# Binder mutations at the surface of Toxin RelG

Target, Toxin RelG: MSWTIKIGKKVEKQLSKLDKTIQTRILDFLAEIEKKDNPRVSGHSLKGELGEFWRYRVGDYRIICQIEDGEVTILVIKIAHRREAYKK

Starting minibinder: NYLKIIAKLMFDEESIERMKIRIEEIEEELAILRAAGDPAYEDRIEQLEIERDLLKLIIKYVEQ

Computed backbone of the complex, before any changes:
């Protein structure tokens, strides 16, 4: 069984601003998720009110998704960057 | 924008109020963790910042 990843225009814009190497890593990761029978084999659910959302980790980035089992579709809703603390 | 569509469908007024309360709790915890300055808290800080930022965005979409 294979899943369909859908990436909205807002997220596509976020991706286009990233370094090409990171952009490729994220897209390659998502392509591998599409091949899995269970897209939840990696990643973790968010908590509380956000419990319907799934989070994957790719380097310093987190990919927030909505997994729609009935449509066999994964919607990429947000890409977040791990914030680095500045001590200066 | 999938998040905007999802937010309007999934979250009612009561959920939005709980999100606002949760954001306040997150901000208080972040202040404590950042003041501690201990690298052991970096993963916790990251998780809280992601949760807070997503909550803020959802509230913005639902209430606009």
């Amino acid at each position: 069984m294979s899943w369909t990843i859908k990436i909205g225009k807002k997220v596509e814009k976020q991706l286009s601003k990233l370094d090409k190497t990171i952009q490729t890593r994220i897209l390659d990761f998502l392509a591998e998720i599409e091949k899995k029978d269970n897209p939840r084999v990696s990643g973790h659910s968010l908590k509380g009110e956000l419990g319907e959302f799934w989070r994957y980790r790719v380097g310093d980035y987190r990919i927030i998704c909505q997994i729609e089992d009935g449509e066999v579709t994964i919607l990429v809703i947000k890409i977040a960057h791990r914030r680095e603390a500045y001590k200066k | 924008n999938y998040l905007k569509i999802i937010a309007k469908l999934m979250f009612d007024e009561e959920s939005i109020e709980r999100m606002k309360i949760r954001i306040e709790e997150i901000e208080e915890e972040l202040a404590i963790l950042r003041a501690a300055g201990d690298p052991a808290y970096e993963d916790r800080i990251e998780q809280l910042e992601i949760e807070r930022d997503l909550l803020k965005l959802i509230i913005k979409y639902v209430e606009q």

All structures and outcomes here are computed predictions, not measurements.

## 1. Tyr2→Phe, Leu54→Glu

How does predicted binding shift, if at all, with these binder mutations?

Result: It shifts sharply downward, and the starting design remains the running best. Originally, Tyr2 in helix 1 rests against target Lys6, Gly8 and Leu75, while Leu54 in helix 3 covers target Leu50 and Phe53. The variant cannot be placed reliably. A charge on that hydrophobic patch is a plausible cause, though losing the tyrosine hydroxyl may contribute.

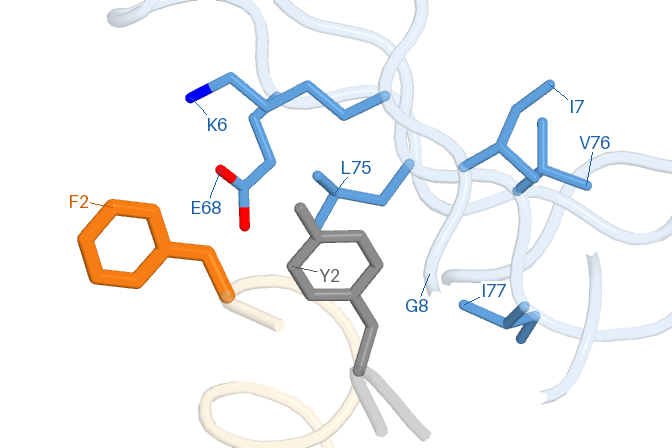
Tyr2→Phe overlaid on the earlier pose near target Lys6, Gly8 and Leu75, with the old side chain gray, the new orange and target residues blue. In every panel, a dashed line is a polar contact in that particular model; some don't hold up in repeat predictions, and the text doesn't count them.

## 2. Asp43→Thr, Glu46→Leu, Glu51→Asp

Is modelled binding tighter or looser after these mutations?

Result: Neither, really, so the running best stands. In helix 3, Thr43 gives up a salt bridge to target Arg82. Leu46 still touches Arg82 but cannot pair with its charge or that of target Arg62. New packing, of Asp51 against target Leu50 and binder Leu3 against target Phe53, may compensate.

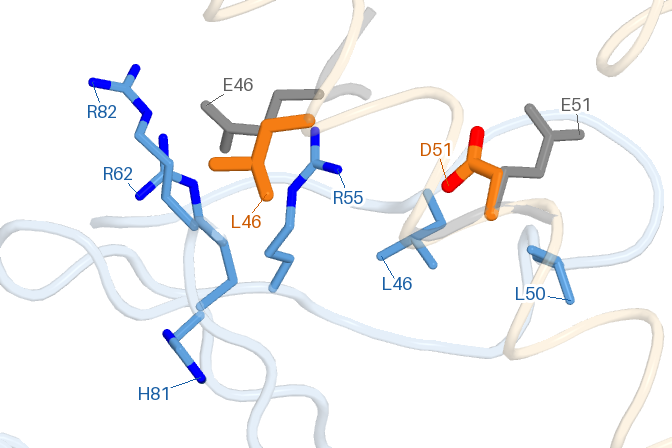
Glu46→Leu and Glu51→Asp near target Leu50, Arg62 and Arg82.

## 3. Met10→Leu, Glu51→Ser

Would this pair strengthen the binder's predicted grip?

Result: No, it weakens the grip and is dropped. Leu10 in helix 1 meets target Glu52 as methionine does, and position 51 still only grazes target Leu50. Elsewhere, binder Ser15 loses its hydrogen bond to target Glu49. That may matter, but the mutated residues' own contacts do not explain the decline.

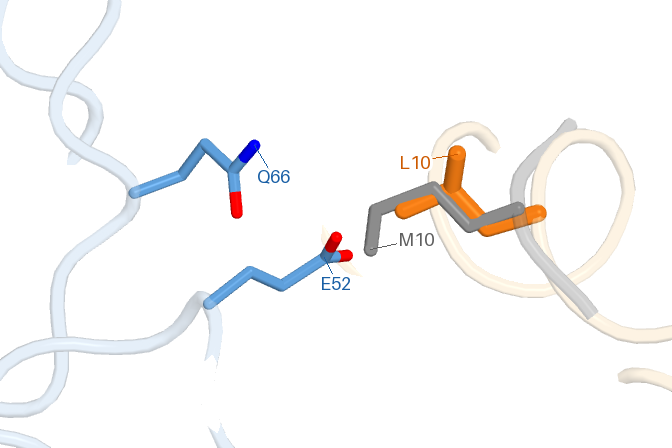
Met10→Leu beside target Glu52 and Gln66.

## 4. Glu46→Tyr, Arg52→Gln

Is complex formation predicted to be favoured or disfavoured by these mutations?

Result: Neither; it is about unchanged, and the running best stays. Tyr46 trades salt bridges for a hydrogen bond to the target's Asp60 backbone and packing against its Arg62, His81 and Arg82. Gln52, also in helix 3, removes a positive charge near target Arg83. Gains and losses appear to balance.

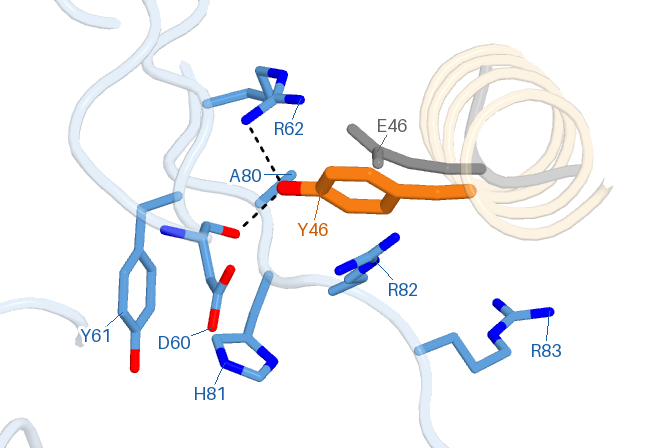
Glu46→Tyr among target Asp60, Arg62, His81 and Arg82.

## 5. Asn1→Ser, Arg18→Val, Leu54→Ala

Does this variant have better predicted affinity than the running best?

Result: No, far poorer, and it is discarded. In the running best, terminal Asn1 brushes target Lys10, and Arg18 in helix 2 forms a salt bridge with target Glu49. Valine cannot make that bridge, and Ala54 offers little to cover target Leu50 and Phe53. Either loss could explain why no dependable pose emerges.

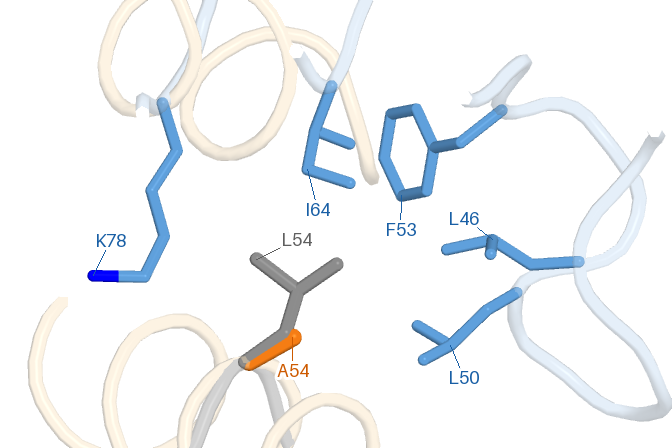
Leu54→Ala overlaid on the earlier pose near target Leu50 and Phe53.

## 6. Asn1→Tyr, Phe11→Ile, Ser15→Lys

Are these mutations deleterious to modelled binding?

Result: Yes, severely, and none is kept. Beforehand, loop residue Phe11 lies against target Phe53, and Ser15 in helix 2 hydrogen-bonds to target Glu49. Losing the aromatic pairing may hurt, but the variant's placement is uncertain, and the bulkier Tyr1 or Lys15 could share responsibility.

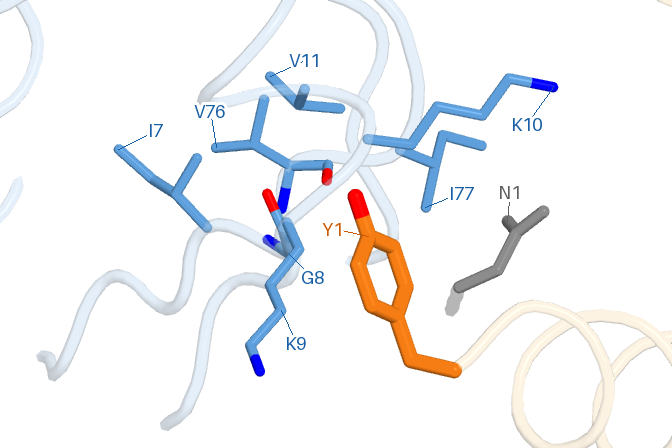
Asn1→Tyr overlaid on the earlier pose near target Gly8, Lys9 and Lys10.

## 7. Leu3→Met, Leu55→Tyr

Which way, if any, does computed binding move with this pair?

Result: Steeply downward, leaving the running best in place. Leu3 in helix 1 originally contacts target Ile77, and Leu55 in helix 3 contacts target Leu50. Tyrosine may be too large here, or flexible methionine may fit less snugly; there is no trustworthy pose to decide between them.

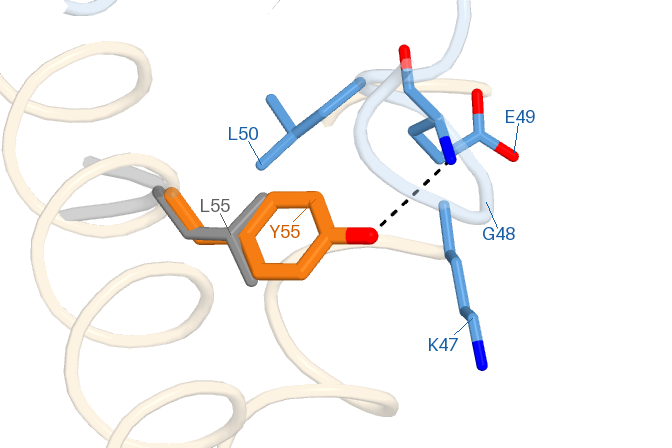
Leu55→Tyr near target Lys47, Glu49 and Leu50.

## 8. Asn1→Met, Glu42→Gln, Leu55→Ile

Tighter or looser predicted binding after these mutations?

Result: Much looser, so the variant is set aside. Asn1 and helix 3's Glu42 start with only glancing contacts, to target Lys10 and Arg82 respectively. Isoleucine branches close to the backbone and may sit poorly beside target Leu50, but these contacts do not readily explain why the complex becomes so uncertain.

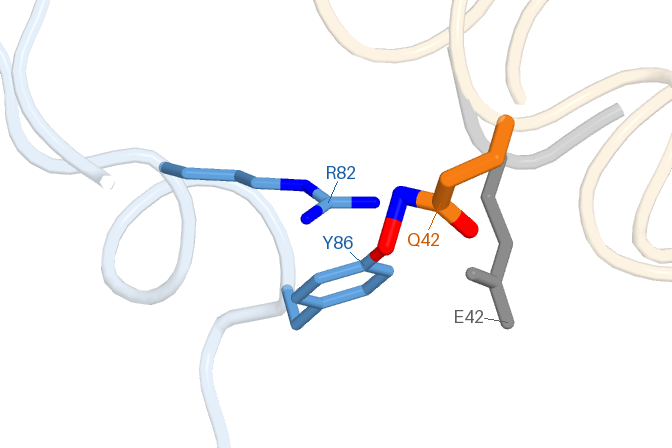
Glu42→Gln near target Arg82 and Tyr86.

## 9. Ser15→Arg, Arg34→Tyr, Glu46→Asp

Would these mutations be expected to strengthen the grip on RelG?

Result: Yes, predicted binding strengthens, and this variant becomes the running best. Where serine offers just a hydrogen bond, Arg15 bonds to the target's Glu49 backbone and forms salt bridges with its Glu49 and Glu52. Tyr34 in helix 2 makes no lasting contact but removes a like charge near target Arg83. Asp46 keeps the bridge to target Arg62, retaining only packing with Arg82. Better charge matching probably helps, though no mutation is tested alone.

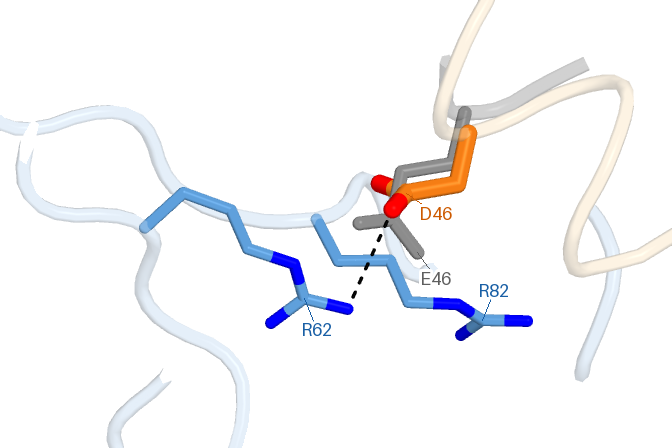
Glu46→Asp beside target Arg62 and Arg82.

## 10. Ile6→Trp, Glu42→Ala

Does this pair favour or disfavour modelled complex formation?

Result: It strongly disfavours it and is not carried forward. In the running best, Ile6 in helix 1 nestles against target Phe53 and Gln66, whereas Glu42 hardly reaches target Arg82. No convincing pose is found, possibly because tryptophan's large ring crowds the site that isoleucine fills.

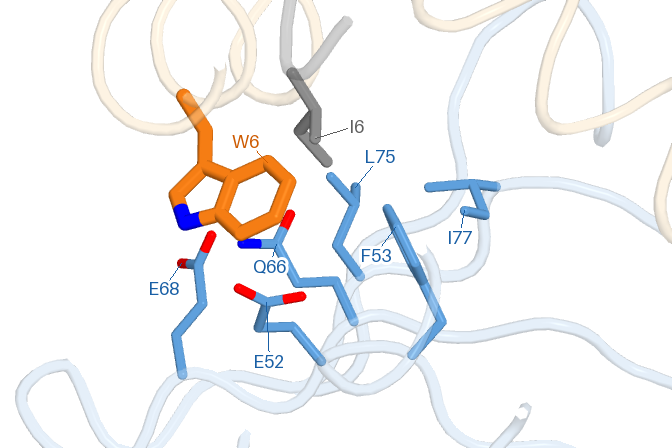
Ile6→Trp near target Phe53, Gln66 and Ile77.

## 11. Ile6→Met, Glu42→Gln, Glu51→Met

Do these mutations give better computed affinity than the running best has?

Result: No, far poorer, and they are dropped. The binder's position becomes unclear. Both glutamates make only marginal contacts beforehand, so suspicion falls on replacing Ile6, whose branched shape may suit target Phe53 and Gln66. However, Glu42→Gln also appears in variant 8 and cannot be cleared.

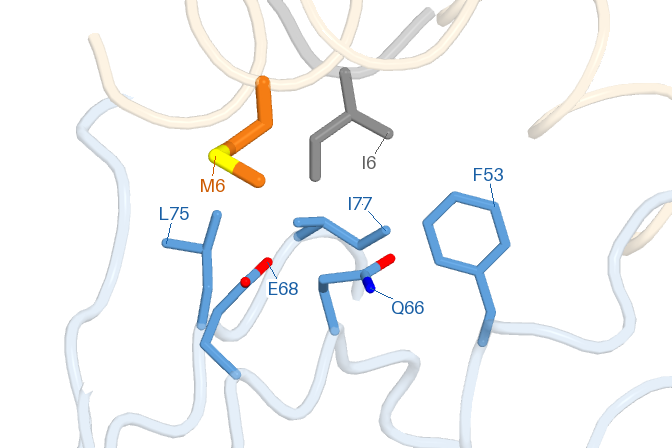
Ile6→Met near target Phe53, Gln66 and Leu75.

## 12. Pro39→Gln, Glu51→Gln, Tyr61→His

Is this combination predicted to be deleterious to binding?

Result: Yes, so the running best holds. Along helix 3, position 39 has no stable target contact either way, Gln51 settles against target Leu50, and His61 loses tyrosine's hydrogen bond to target Lys10. That loss, or removing proline's backbone constraint, may outweigh the added packing.

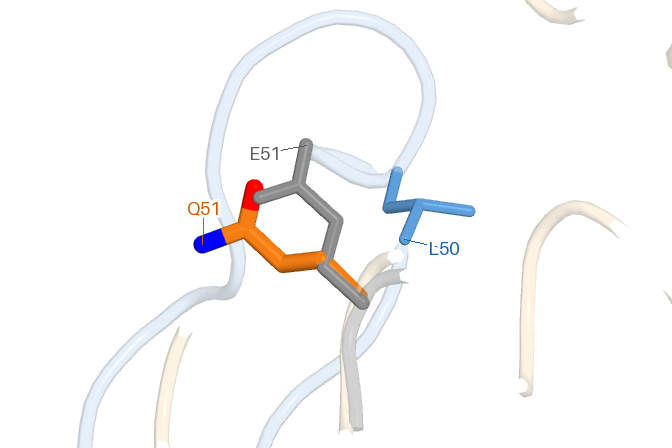
Glu51→Gln beside target Leu50.

## 13. Tyr2→Gly, Arg18→Ala, Ile58→Val

How, if at all, does expected binding shift with this variant?

Result: It falls a long way, and the variant is rejected. Glycine removes the ring lying on target Lys6, Gly8 and Leu75, alanine removes the charge paired with target Glu49, and valine shortens a helix 3 side chain touching target Phe53. Together these losses plausibly account for the lack of a well-defined complex.

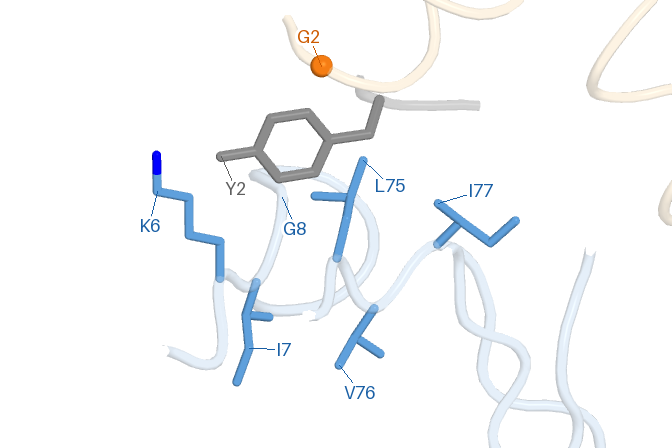
Tyr2→Gly near target Lys6, Gly8 and Leu75.

## 14. Gln47→Ser, Leu57→Glu

Is binding predicted to be tighter or looser with this pair?

Result: Tighter, and both mutations join the running best. The old helix 3 residues merely skim the target, Gln47 at its Arg55 and Leu57 at its Lys78. Now Ser47 hydrogen-bonds to that arginine, and Glu57 forms salt bridges with target Lys10 and Lys78. Both seem to suit this basic surface, although their separate contributions are unknown.

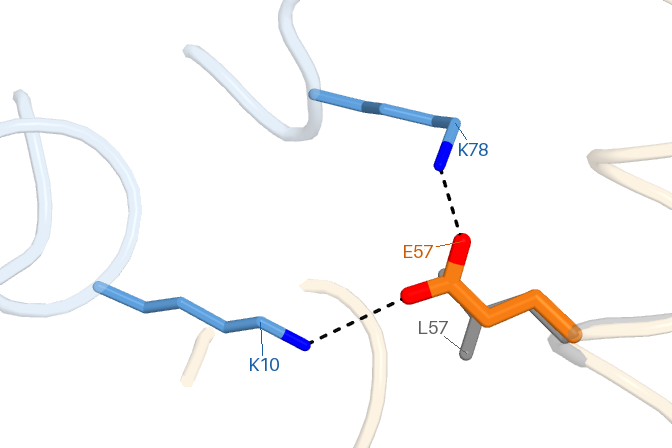
Leu57→Glu beside target Lys10 and Lys78.

## 15. Phe11→Val, Arg18→Gln

Would these mutations strengthen the modelled grip?

Result: No, they weaken it greatly and are discarded. Valine lacks the ring that meets target Phe53, and neutral glutamine cannot form a salt bridge with target Glu49. No reliable pose remains. Every variant altering Phe11 or Arg18 fares badly, suggesting both matter, though neither changes alone.

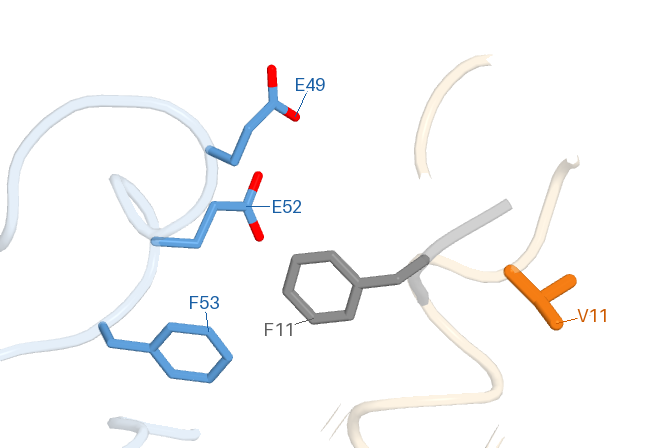
Phe11→Val near target Glu49, Glu52 and Phe53.

## 16. Glu42→Ala, Leu55→Ser

Is predicted complex formation favoured or disfavoured by this pair?

Result: Favoured, and both mutations are kept. Glu42, which by now forms a salt bridge with target Arg82, gives way to an alanine resting against target Tyr86. Ser55 largely withdraws from target Leu50, while binder Phe11 gains contact there and binder Met10 leaves target Glu52. Smaller side chains may let the interface settle differently. Ala42's presence here also points toward Trp6 as the problem in variant 10.

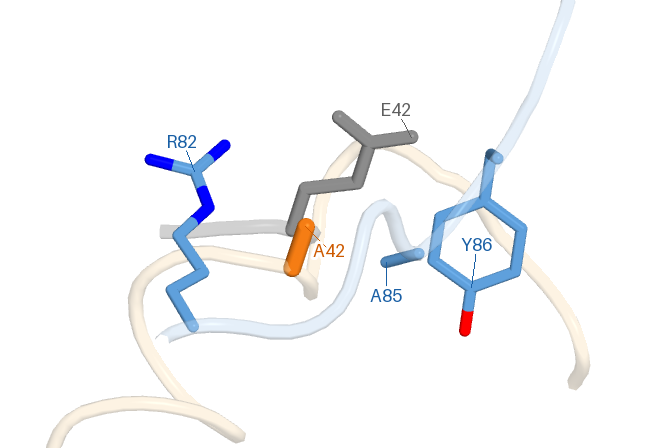
Glu42→Ala near target Arg82, Ala85 and Tyr86.

## What RelG wants from a binder

The overall best design combines variants 9, 14 and 16 and is predicted to bind far better than the start.

Final sequence: NYLKIIAKLMFDEERIERMKIRIEEIEEELAILYAAGDPAYADRIDSLEIERDLSKEIIKYVEQ

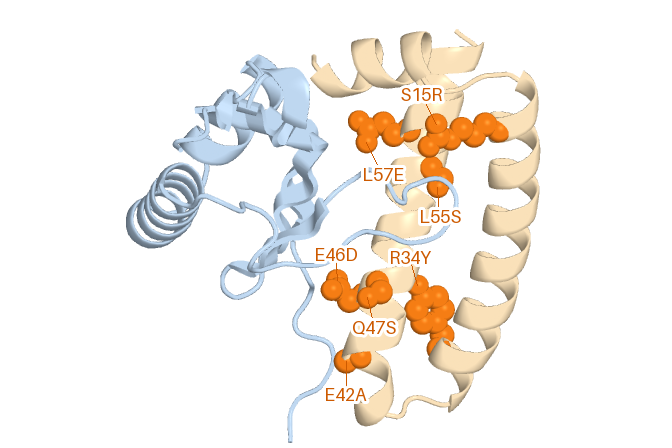
The final complex, with the target pale blue, the binder pale orange and side chains that differ from the start as orange spheres.

The predictions favour a hydrophobic centre, with binder Ile6, Phe11, Leu54 and Ile58 over the patch formed by target Phe53 and Leu50. Beside it, the binder's aromatic Tyr2 and aliphatic Leu3 meet target Leu75 and Ile77.

Around that centre, they favour complementary charges. Binder Arg15 and Arg18 face the acidic region around target Glu49, while binder Asp43, Asp46 and Glu57 pair with target Arg82, Arg62 and the Lys10/Lys78 site respectively. Binder position 46 also tolerates leucine or tyrosine in the combinations tried. Small residues appear suitable at binder positions 42, 47 and 55, with Ser47 supplying a hydrogen bond.

Because the mutations come in groups, the warnings are inferences. In the binder, the predictions argue against charging or shrinking Leu54, replacing Tyr2 or Ile6, removing the Phe11 ring or Arg18 charge, and placing tyrosine or isoleucine at position 55.